Engineer: The target is a CheY-like chemotaxis protein from Amorphus: MAPFKILMCDDEAEIVEELSEFFNEHGWEVRLCHNTVDAKRLLVEGPRPDLLLTDLRLDDRDGTSLIAFAQALPKEMRPQLHAIMTGYVIEDTTADDLGADVLYLKPVDPVALLNDVERRLAI

The starting nanobody, numbered sequentially along its chain, is: QVQLQESGGGLVQAGGSLRLSCAASGTLSGILRMGWYRQAPGKEREFVAAIFEGGILAYADSVKGRFTISRDNAKNTVYLQMNSLKPEDTAVYYCAVLRLLPGGYRPTEYWGQGTQVTVSS

Computed backbone of the complex, before any changes:
Amino acid sequence: MAPFKILMCDDEAEIVEELSEFFNEHGWEVRLCHNTVDAKRLLVEGPRPDLLLTDLRLDDRDGTSLIAFAQALPKEMRPQLHAIMTGYVIEDTTADDLGADVLYLKPVDPVALLNDVERRLAI
Amino acid sequence: QVQLQESGGGLVQAGGSLRLSCAASGTLSGILRMGWYRQAPGKEREFVAAIFEGGILAYADSVKGRFTISRDNAKNTVYLQMNSLKPEDTAVYYCAVLRLLPGGYRPTEYWGQGTQVTVSS
């Protein structure tokens, strides 16, 4: 059985490295990127991730543009789950309003994040 | 709001080449993707090739190395150069543009009327 794949996009390297190590320890194949240009390239080149996890503010751009890009991919290239991390409360805004499947508020509890993501991908 | 006009389809022998064009007009801000899909009779429409914002190119595995997508920004035209054509490439080819409206998070897709490509053996 192939491992779950995550593309994790955040320009704060120290925080994302810790989260990346946690996912690796739990059997995930992790790829990191720190800007939208590299993230878009990795999405097109493959392999297709099961999860795209991006900060809402990535390299001074709106992380929702990366989500829109990913949703524009052909089905065979498109991530199965699209998630946003954010450092602040977005009042009256749902994940769906931003084009994503789920929002996580930073600082993220790695255990809670992993459990929730695996539950959403469990089939 | 976006109008697409395809041209360049036709009948060609296997091993031959065709070049499709798609001229876009109307409101062209916020384009995420311009590209080509195709649909053979009795089959689902499938992705062929696209140019994304920033010049990123994507191809279906079945056409890699044979088809090349390009764009003329001055003419708002995207091209599909199709080489080494096979009977399996026979389909109606559709130009498609995906545009993100200002202030929106859900893109809107626009389609051309399609152009027939027929590859004889």

Analyst: All structures and changes in binding here are computed from predicted interfaces, not measured.

Engineer: The first round makes L57Y and R106F in the binder. What happens?

Analyst: Leu57 in CDR2 grazes target Val44, while Arg106 in CDR3 forms a salt bridge with target Asp96 and hydrogen-bonds to its backbone. The variant is predicted to bind worse than the start, which stays the reference. Its pose is uncertain, but phenylalanine cannot form that salt bridge, a plausible cost.

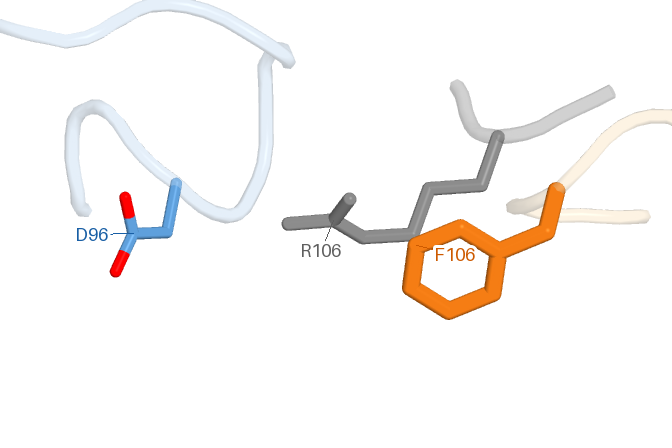
R106F beside target Asp96, with the old side chain gray, the new one orange and target residues blue. The close-ups each come from a single predicted structure, whose polar contacts are dashed; the discussion ignores those that don't recur across predictions.

Engineer: What about F52Y, E53L and L57I in CDR2?

Analyst: Phe52 rests against target Phe69, Ala72 and Leu73, Glu53 pairs with target Lys40, and Leu57 brushes Val44. Predicted binding is much weaker. No reliable pose emerges, though losing a charge pair and adding a hydroxyl to a hydrophobic patch could both hurt.

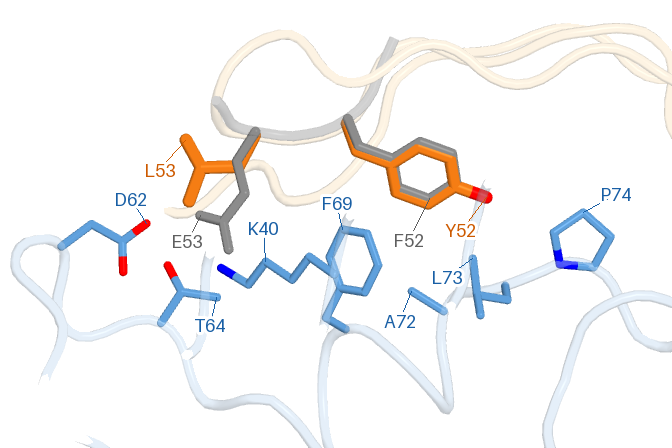
F52Y and E53L, with target residues including Lys40, Phe69, Ala72 and Leu73.

Engineer: And Y59R alone?

Analyst: Tyr59 in CDR2 has no lasting contact with the target. The mutation is predicted to destabilize the complex. The variant cannot be placed with confidence, and the contacts don't explain the loss.

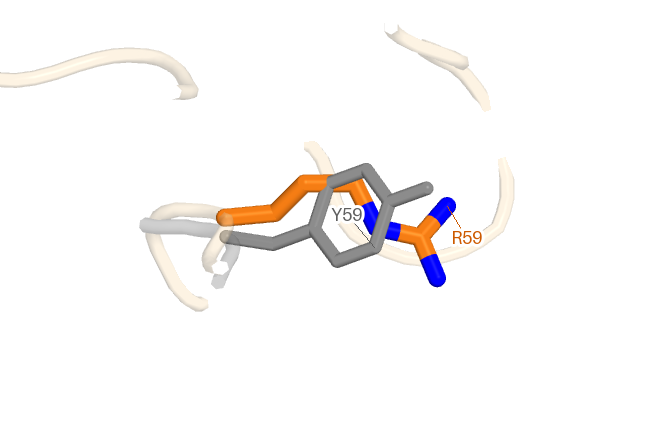
Y59R, with no target residue near enough to draw.

Engineer: How do S29T, M34E and L98K fare?

Analyst: Ser29 and Met34 in CDR1 make no steady target contact, and the binder's Leu98 in CDR3 lies against target Ala72. The modelled interaction gets much stronger, so all three enter the reference. Lys98 keeps the Ala72 contact and hydrogen-bonds to the backbone of target Gln71, despite the like charge of target Arg78 nearby. Thr29 and Glu34 stay off the target.

Elsewhere, binder Phe52 trades Ala72 for Val44 and Pro74, Glu53 replaces Ile56 against target Phe69, and Arg106 loses its backbone hydrogen bond. The lysine's new bond may help, but its share of the gain isn't isolated.

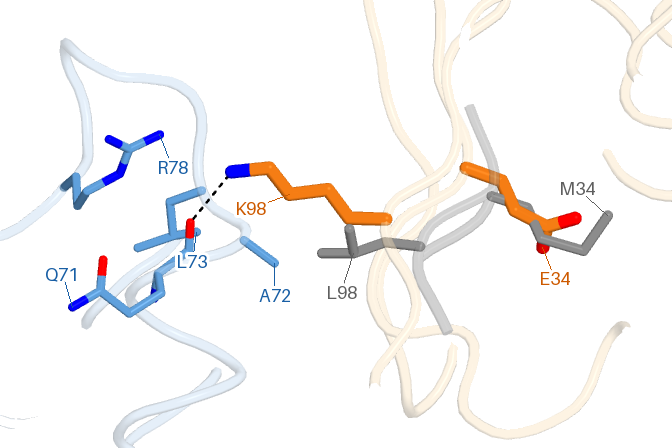
L98K and M34E, with target Gln71, Ala72, Leu73 and Arg78.

Engineer: What does I56L do?

Analyst: Ile56 in CDR2 touches target Lys40 and Val44. With leucine, the design is predicted to bind better and becomes the reference. Leu56 also reaches target Arg41, and binder Ala58 now meets target Met77. Moving the side chain's branch point probably improves the fit against this helix.

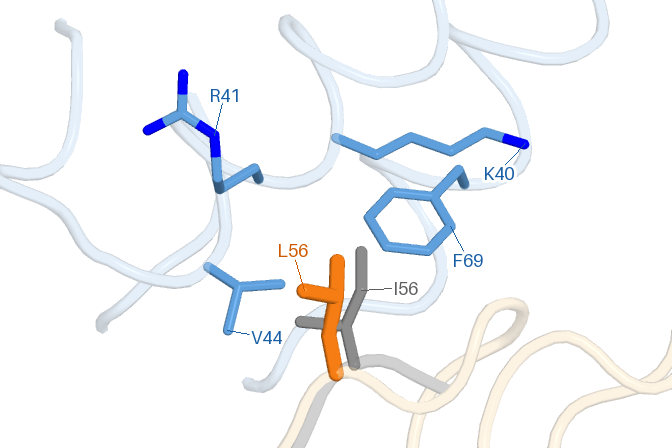
I56L, with target Lys40, Arg41, Val44 and Phe69.

Engineer: And T29S, restoring the original serine?

Analyst: Thr29 has no steady partner on the target. Predicted binding is about the same, and the reference keeps threonine. Serine finds no partner either, which suggests S29T contributed little earlier.

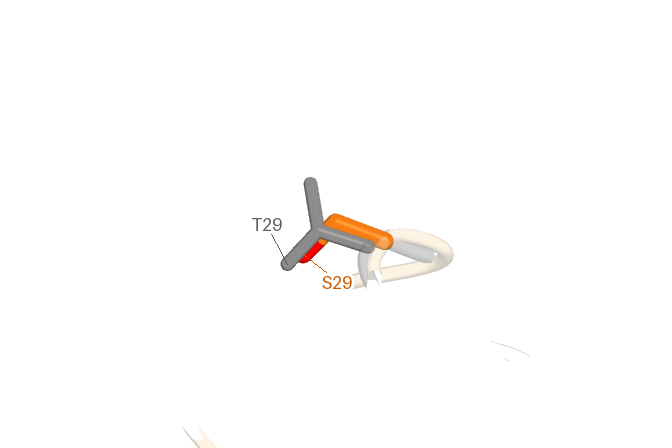
T29S, with no target residue close enough to show.

Engineer: What comes of A58G with L101A?

Analyst: Ala58 touches target Met77, while Leu101 in CDR3 makes no lasting contact. The modelled interaction is essentially unchanged, and neither mutation is kept. Neither new residue engages the target, so the Ala58 contact appears dispensable.

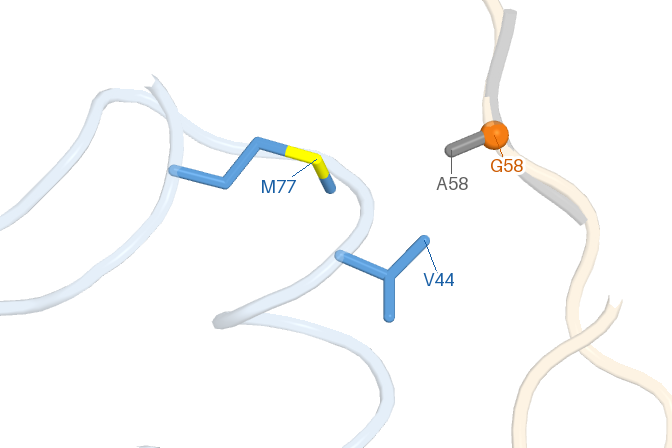
A58G, with target Val44 and Met77.

Engineer: This round combines R33Y, E53F and L100I.

Analyst: Arg33 in CDR1 leans on target Ala72 and hydrogen-bonds to its backbone. Glu53 pairs with target Lys40 and touches Phe69, and Leu100 sits on target Ala68. The variant is predicted to bind far worse.

Tyr33 meets target Pro74, but Phe53 only grazes Thr64 and Ile100 hardly reaches Ala68. Binder Phe52 loses Pro74, Tyr105 loses Thr64, and the Lys98 hydrogen bond moves to Ala72. The missing salt bridge and looser packing are likely contributors.

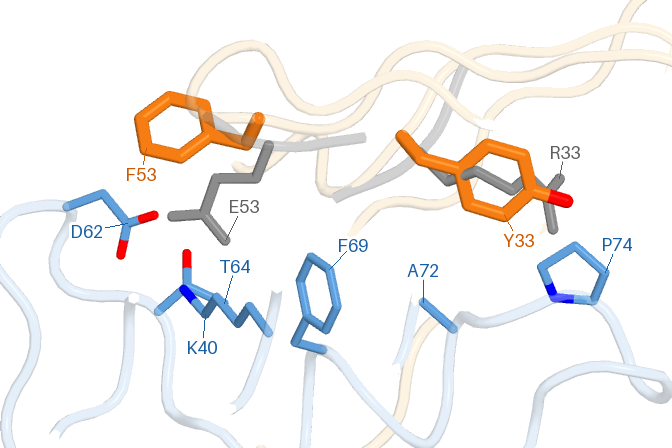
R33Y and E53F, with target residues including Lys40, Thr64, Phe69, Ala72 and Pro74.

Engineer: What about L32Y and L100W?

Analyst: Both binder leucines touch target Ala68, and Leu32 also touches Ala72. The pair is predicted to destabilize the complex greatly. There is no dependable pose, but large rings may not fit where the binder lies close to these small alanines.

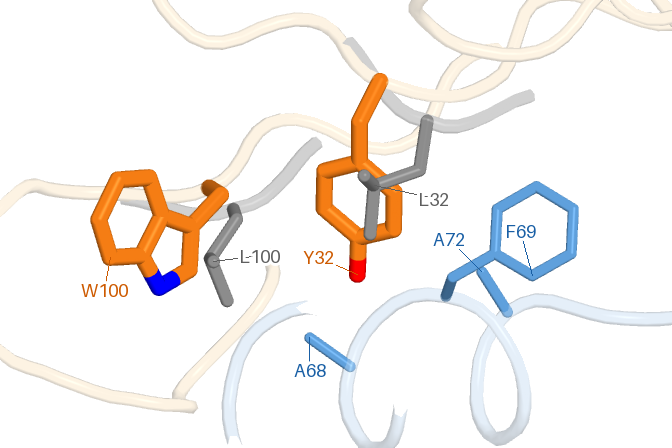
L32Y and L100W, with target Ala68, Phe69 and Ala72.

Engineer: How does K98R compare with the reference?

Analyst: Lys98 bonds to the backbone of target Gln71 and touches Ala72, close to Arg78. Predicted binding is weaker with arginine. It makes the same contacts, so they don't explain the result. Perhaps its bulkier charged group sits less easily beside target Arg78.

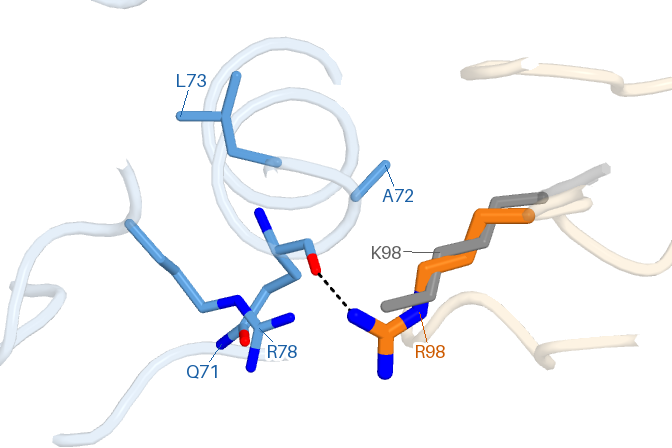
K98R, with target Gln71, Ala72, Leu73 and Arg78.

Engineer: And L32V with R106N?

Analyst: Leu32 covers target Ala68 and Ala72, while Arg106 pairs with target Asp96 and lies against Gly99. The modelled interaction gets far weaker, and the pose is uncertain. Valine has less reach and asparagine has no charge, so either could be responsible.

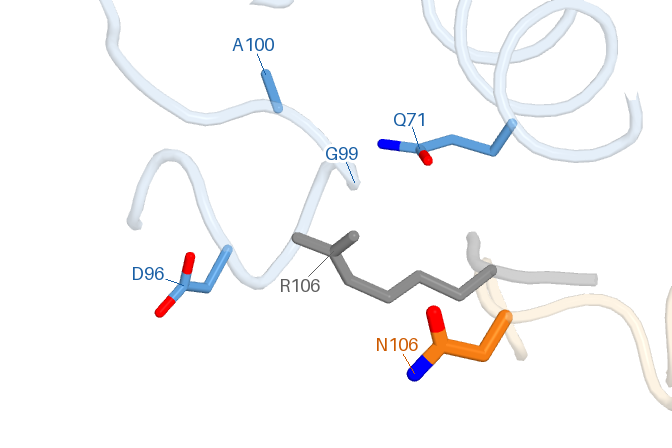
R106N, with target Gln71, Asp96, Gly99 and Ala100.

Engineer: What happens with L100F and P107G in CDR3?

Analyst: Leu100 contacts target Ala68, and Pro107 nestles against target Ala68, Gln71 and Ala72. This design is predicted to bind much worse. Phe100 still meets Ala68, but Gly107 has no steady contact, and target Phe69 touches binder Leu56 in place of Glu53. Losing proline's packing and rigidity is a likely cause, though the phenylalanine may contribute.

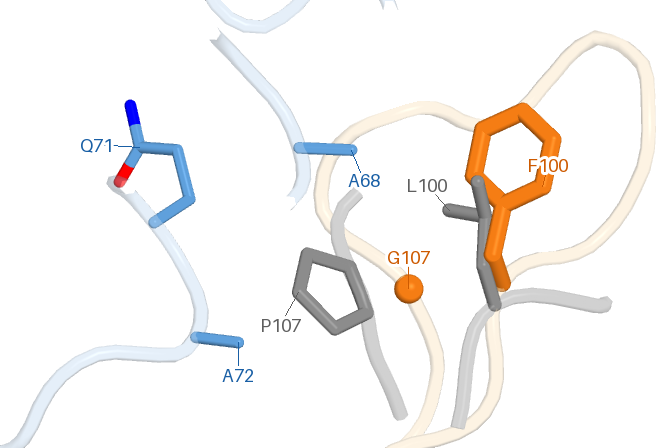
P107G and L100F, with target Ala68, Gln71 and Ala72.

Engineer: And L100E and P107N at the same positions?

Analyst: The leucine and proline share target Ala68, with the proline also covering Gln71 and Ala72. Predicted binding is far weaker. Glu100 retains the Ala68 contact, Asn107 only skims the helix, and binder Arg106 loses both Asp96 and Gly99. Polar replacements may suit this surface poorly and unsettle the surrounding loop.

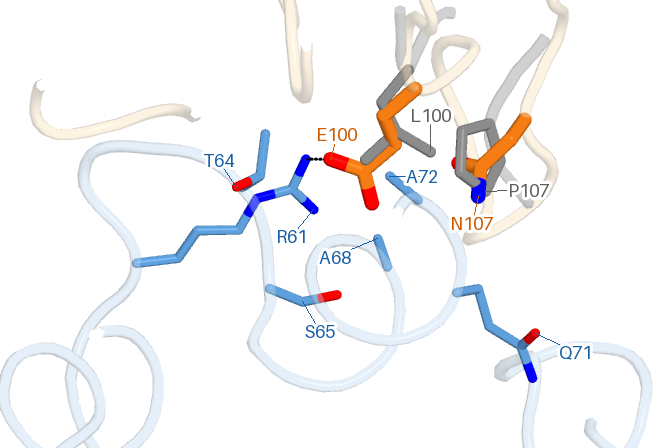
P107N and L100E, with target residues including Ala68, Gln71 and Ala72.

Engineer: Next come L32S, L56D and R106Y.

Analyst: Leu32 rests on target Ala68 and Ala72, Leu56 on Lys40, Arg41 and Val44, and Arg106 engages Asp96 and Gly99. Together the mutations are predicted to destabilize the complex severely. No reliable pose results, but removing two hydrophobic side chains and a salt bridge could account for it.

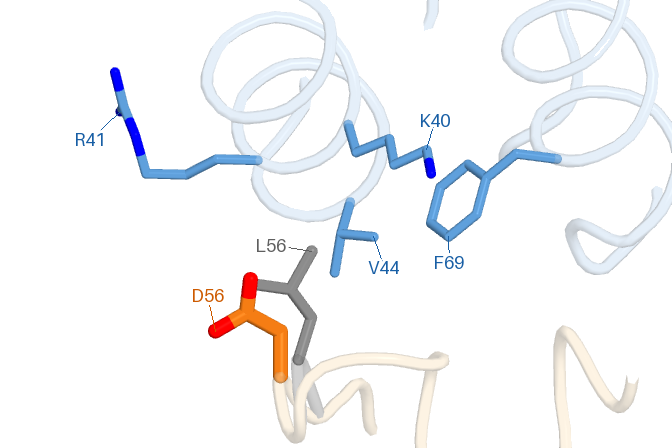
L56D, laid onto the earlier design's pose, with target Lys40, Arg41, Val44 and Phe69.

Engineer: What about L56E with R106S?

Analyst: Leu56 lies against target Val44 and the positively charged Lys40 and Arg41, while Arg106 pairs with target Asp96. The modelled interaction gets much weaker, with no trustworthy placement. An acid at 56 might seem complementary, but this site may favor packing on valine and the basic residues' hydrocarbon stems. Both acidic variants also lose Arg106, so that reading is tentative.

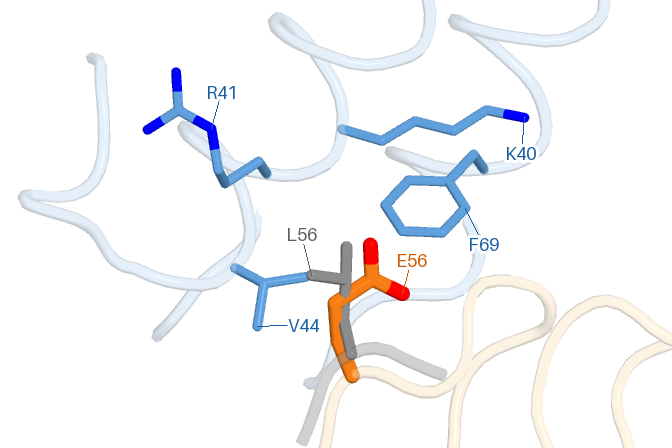
L56E, with target Lys40, Arg41, Val44 and Phe69.

Engineer: How do L32V, L56W and Y105W do?

Analyst: Leu32 touches target Ala68 and Ala72, and Leu56 the patch around Val44. Tyr105 in CDR3 lies against the target's Thr64, Asp97 and Leu98. The variant is predicted to bind far worse. Its pose is unresolved, but since all three replacements are hydrophobic, size and shape probably matter too.

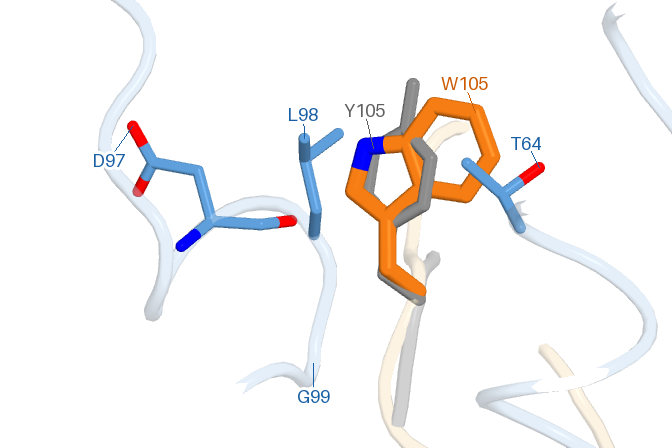
Y105W, with target Thr64, Asp97, Leu98 and Gly99.

Engineer: And R33L with G104A?

Analyst: Arg33 touches target Ala72 and bonds to its backbone, while Gly104 in CDR3 has no steady contact. The pair is predicted to stabilize the complex, and both join the reference.

Leu33 only brushes target Ala72 and Pro74, and Ala104 stays off the target. Binder Lys98 shifts its backbone hydrogen bond from Gln71 to Ala72, and Leu32 moves from Ala68 to Phe69. Removing arginine may let these neighbors settle better, or alanine may stiffen CDR3, but the effects aren't separated.

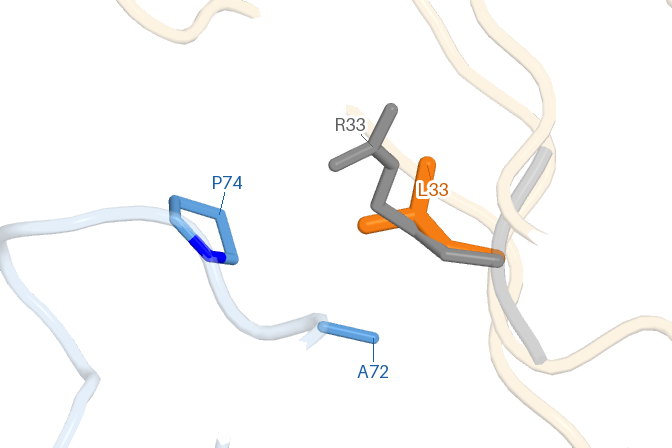
R33L, with target Ala72 and Pro74.

Engineer: What does L32E do?

Analyst: Leu32 now sits against target Phe69 and Ala72. Predicted binding is weaker, so leucine stays. Glu32 keeps Ala72 but loses Phe69, probably because a carboxylate suits this nonpolar patch poorly.

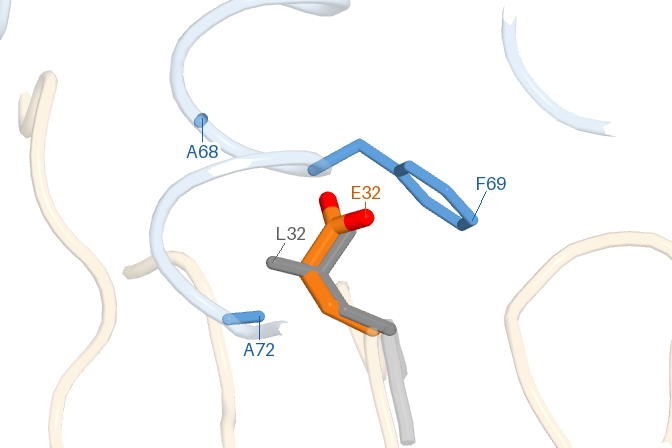
L32E, with target Ala68, Phe69 and Ala72.

Engineer: Which design is best overall?

Analyst: The one carrying S29T, R33L, M34E, I56L, L98K and G104A. It has a confidently modelled interface and is predicted to bind far better than the start: QVQLQESGGGLVQAGGSLRLSCAASGTLTGILLEGWYRQAPGKEREFVAAIFEGGLLAYADSVKGRFTISRDNAKNTVYLQMNSLKPEDTAVYYCAVKRLLPGAYRPTEYWGQGTQVTVSS

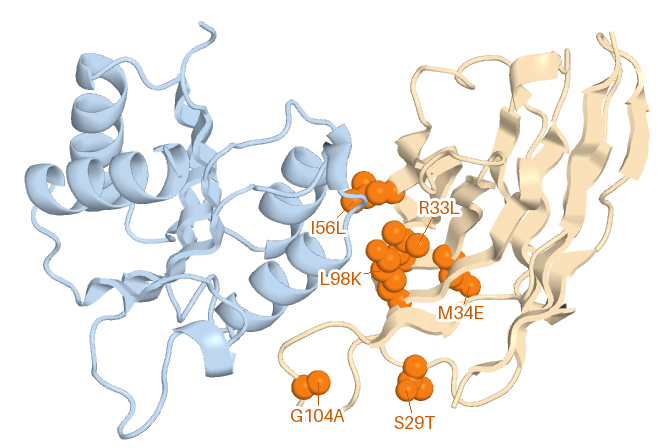
The whole final complex, with the target pale blue, the binder pale orange and side chains that differ from the start as orange spheres.

Engineer: What does this target want from a binder?

Analyst: The predictions favor closely fitted nonpolar side chains along the target's Ala68 to Pro74 stretch, supplied by binder Leu32, Phe47, Phe52, Leu100 and Pro107. Binder Leu56 does better than isoleucine beside target Val44, and Tyr105 covers the target's Thr64, Asp97 and Leu98. Among polar contacts, they favor binder Glu53 opposite Lys40, Arg106 opposite Asp96, and lysine over arginine at 98 for bonding to the target backbone. Binder positions 29, 58 and 101 tolerate the smaller residues tried, and 33 does not need arginine.

They disfavor glutamate at binder position 32 and arginine at 59. They also disfavor removing the salt bridges or Pro107, and putting bulky rings or polar side chains at 32, 56 and 100, although that evidence comes mostly from combined mutations.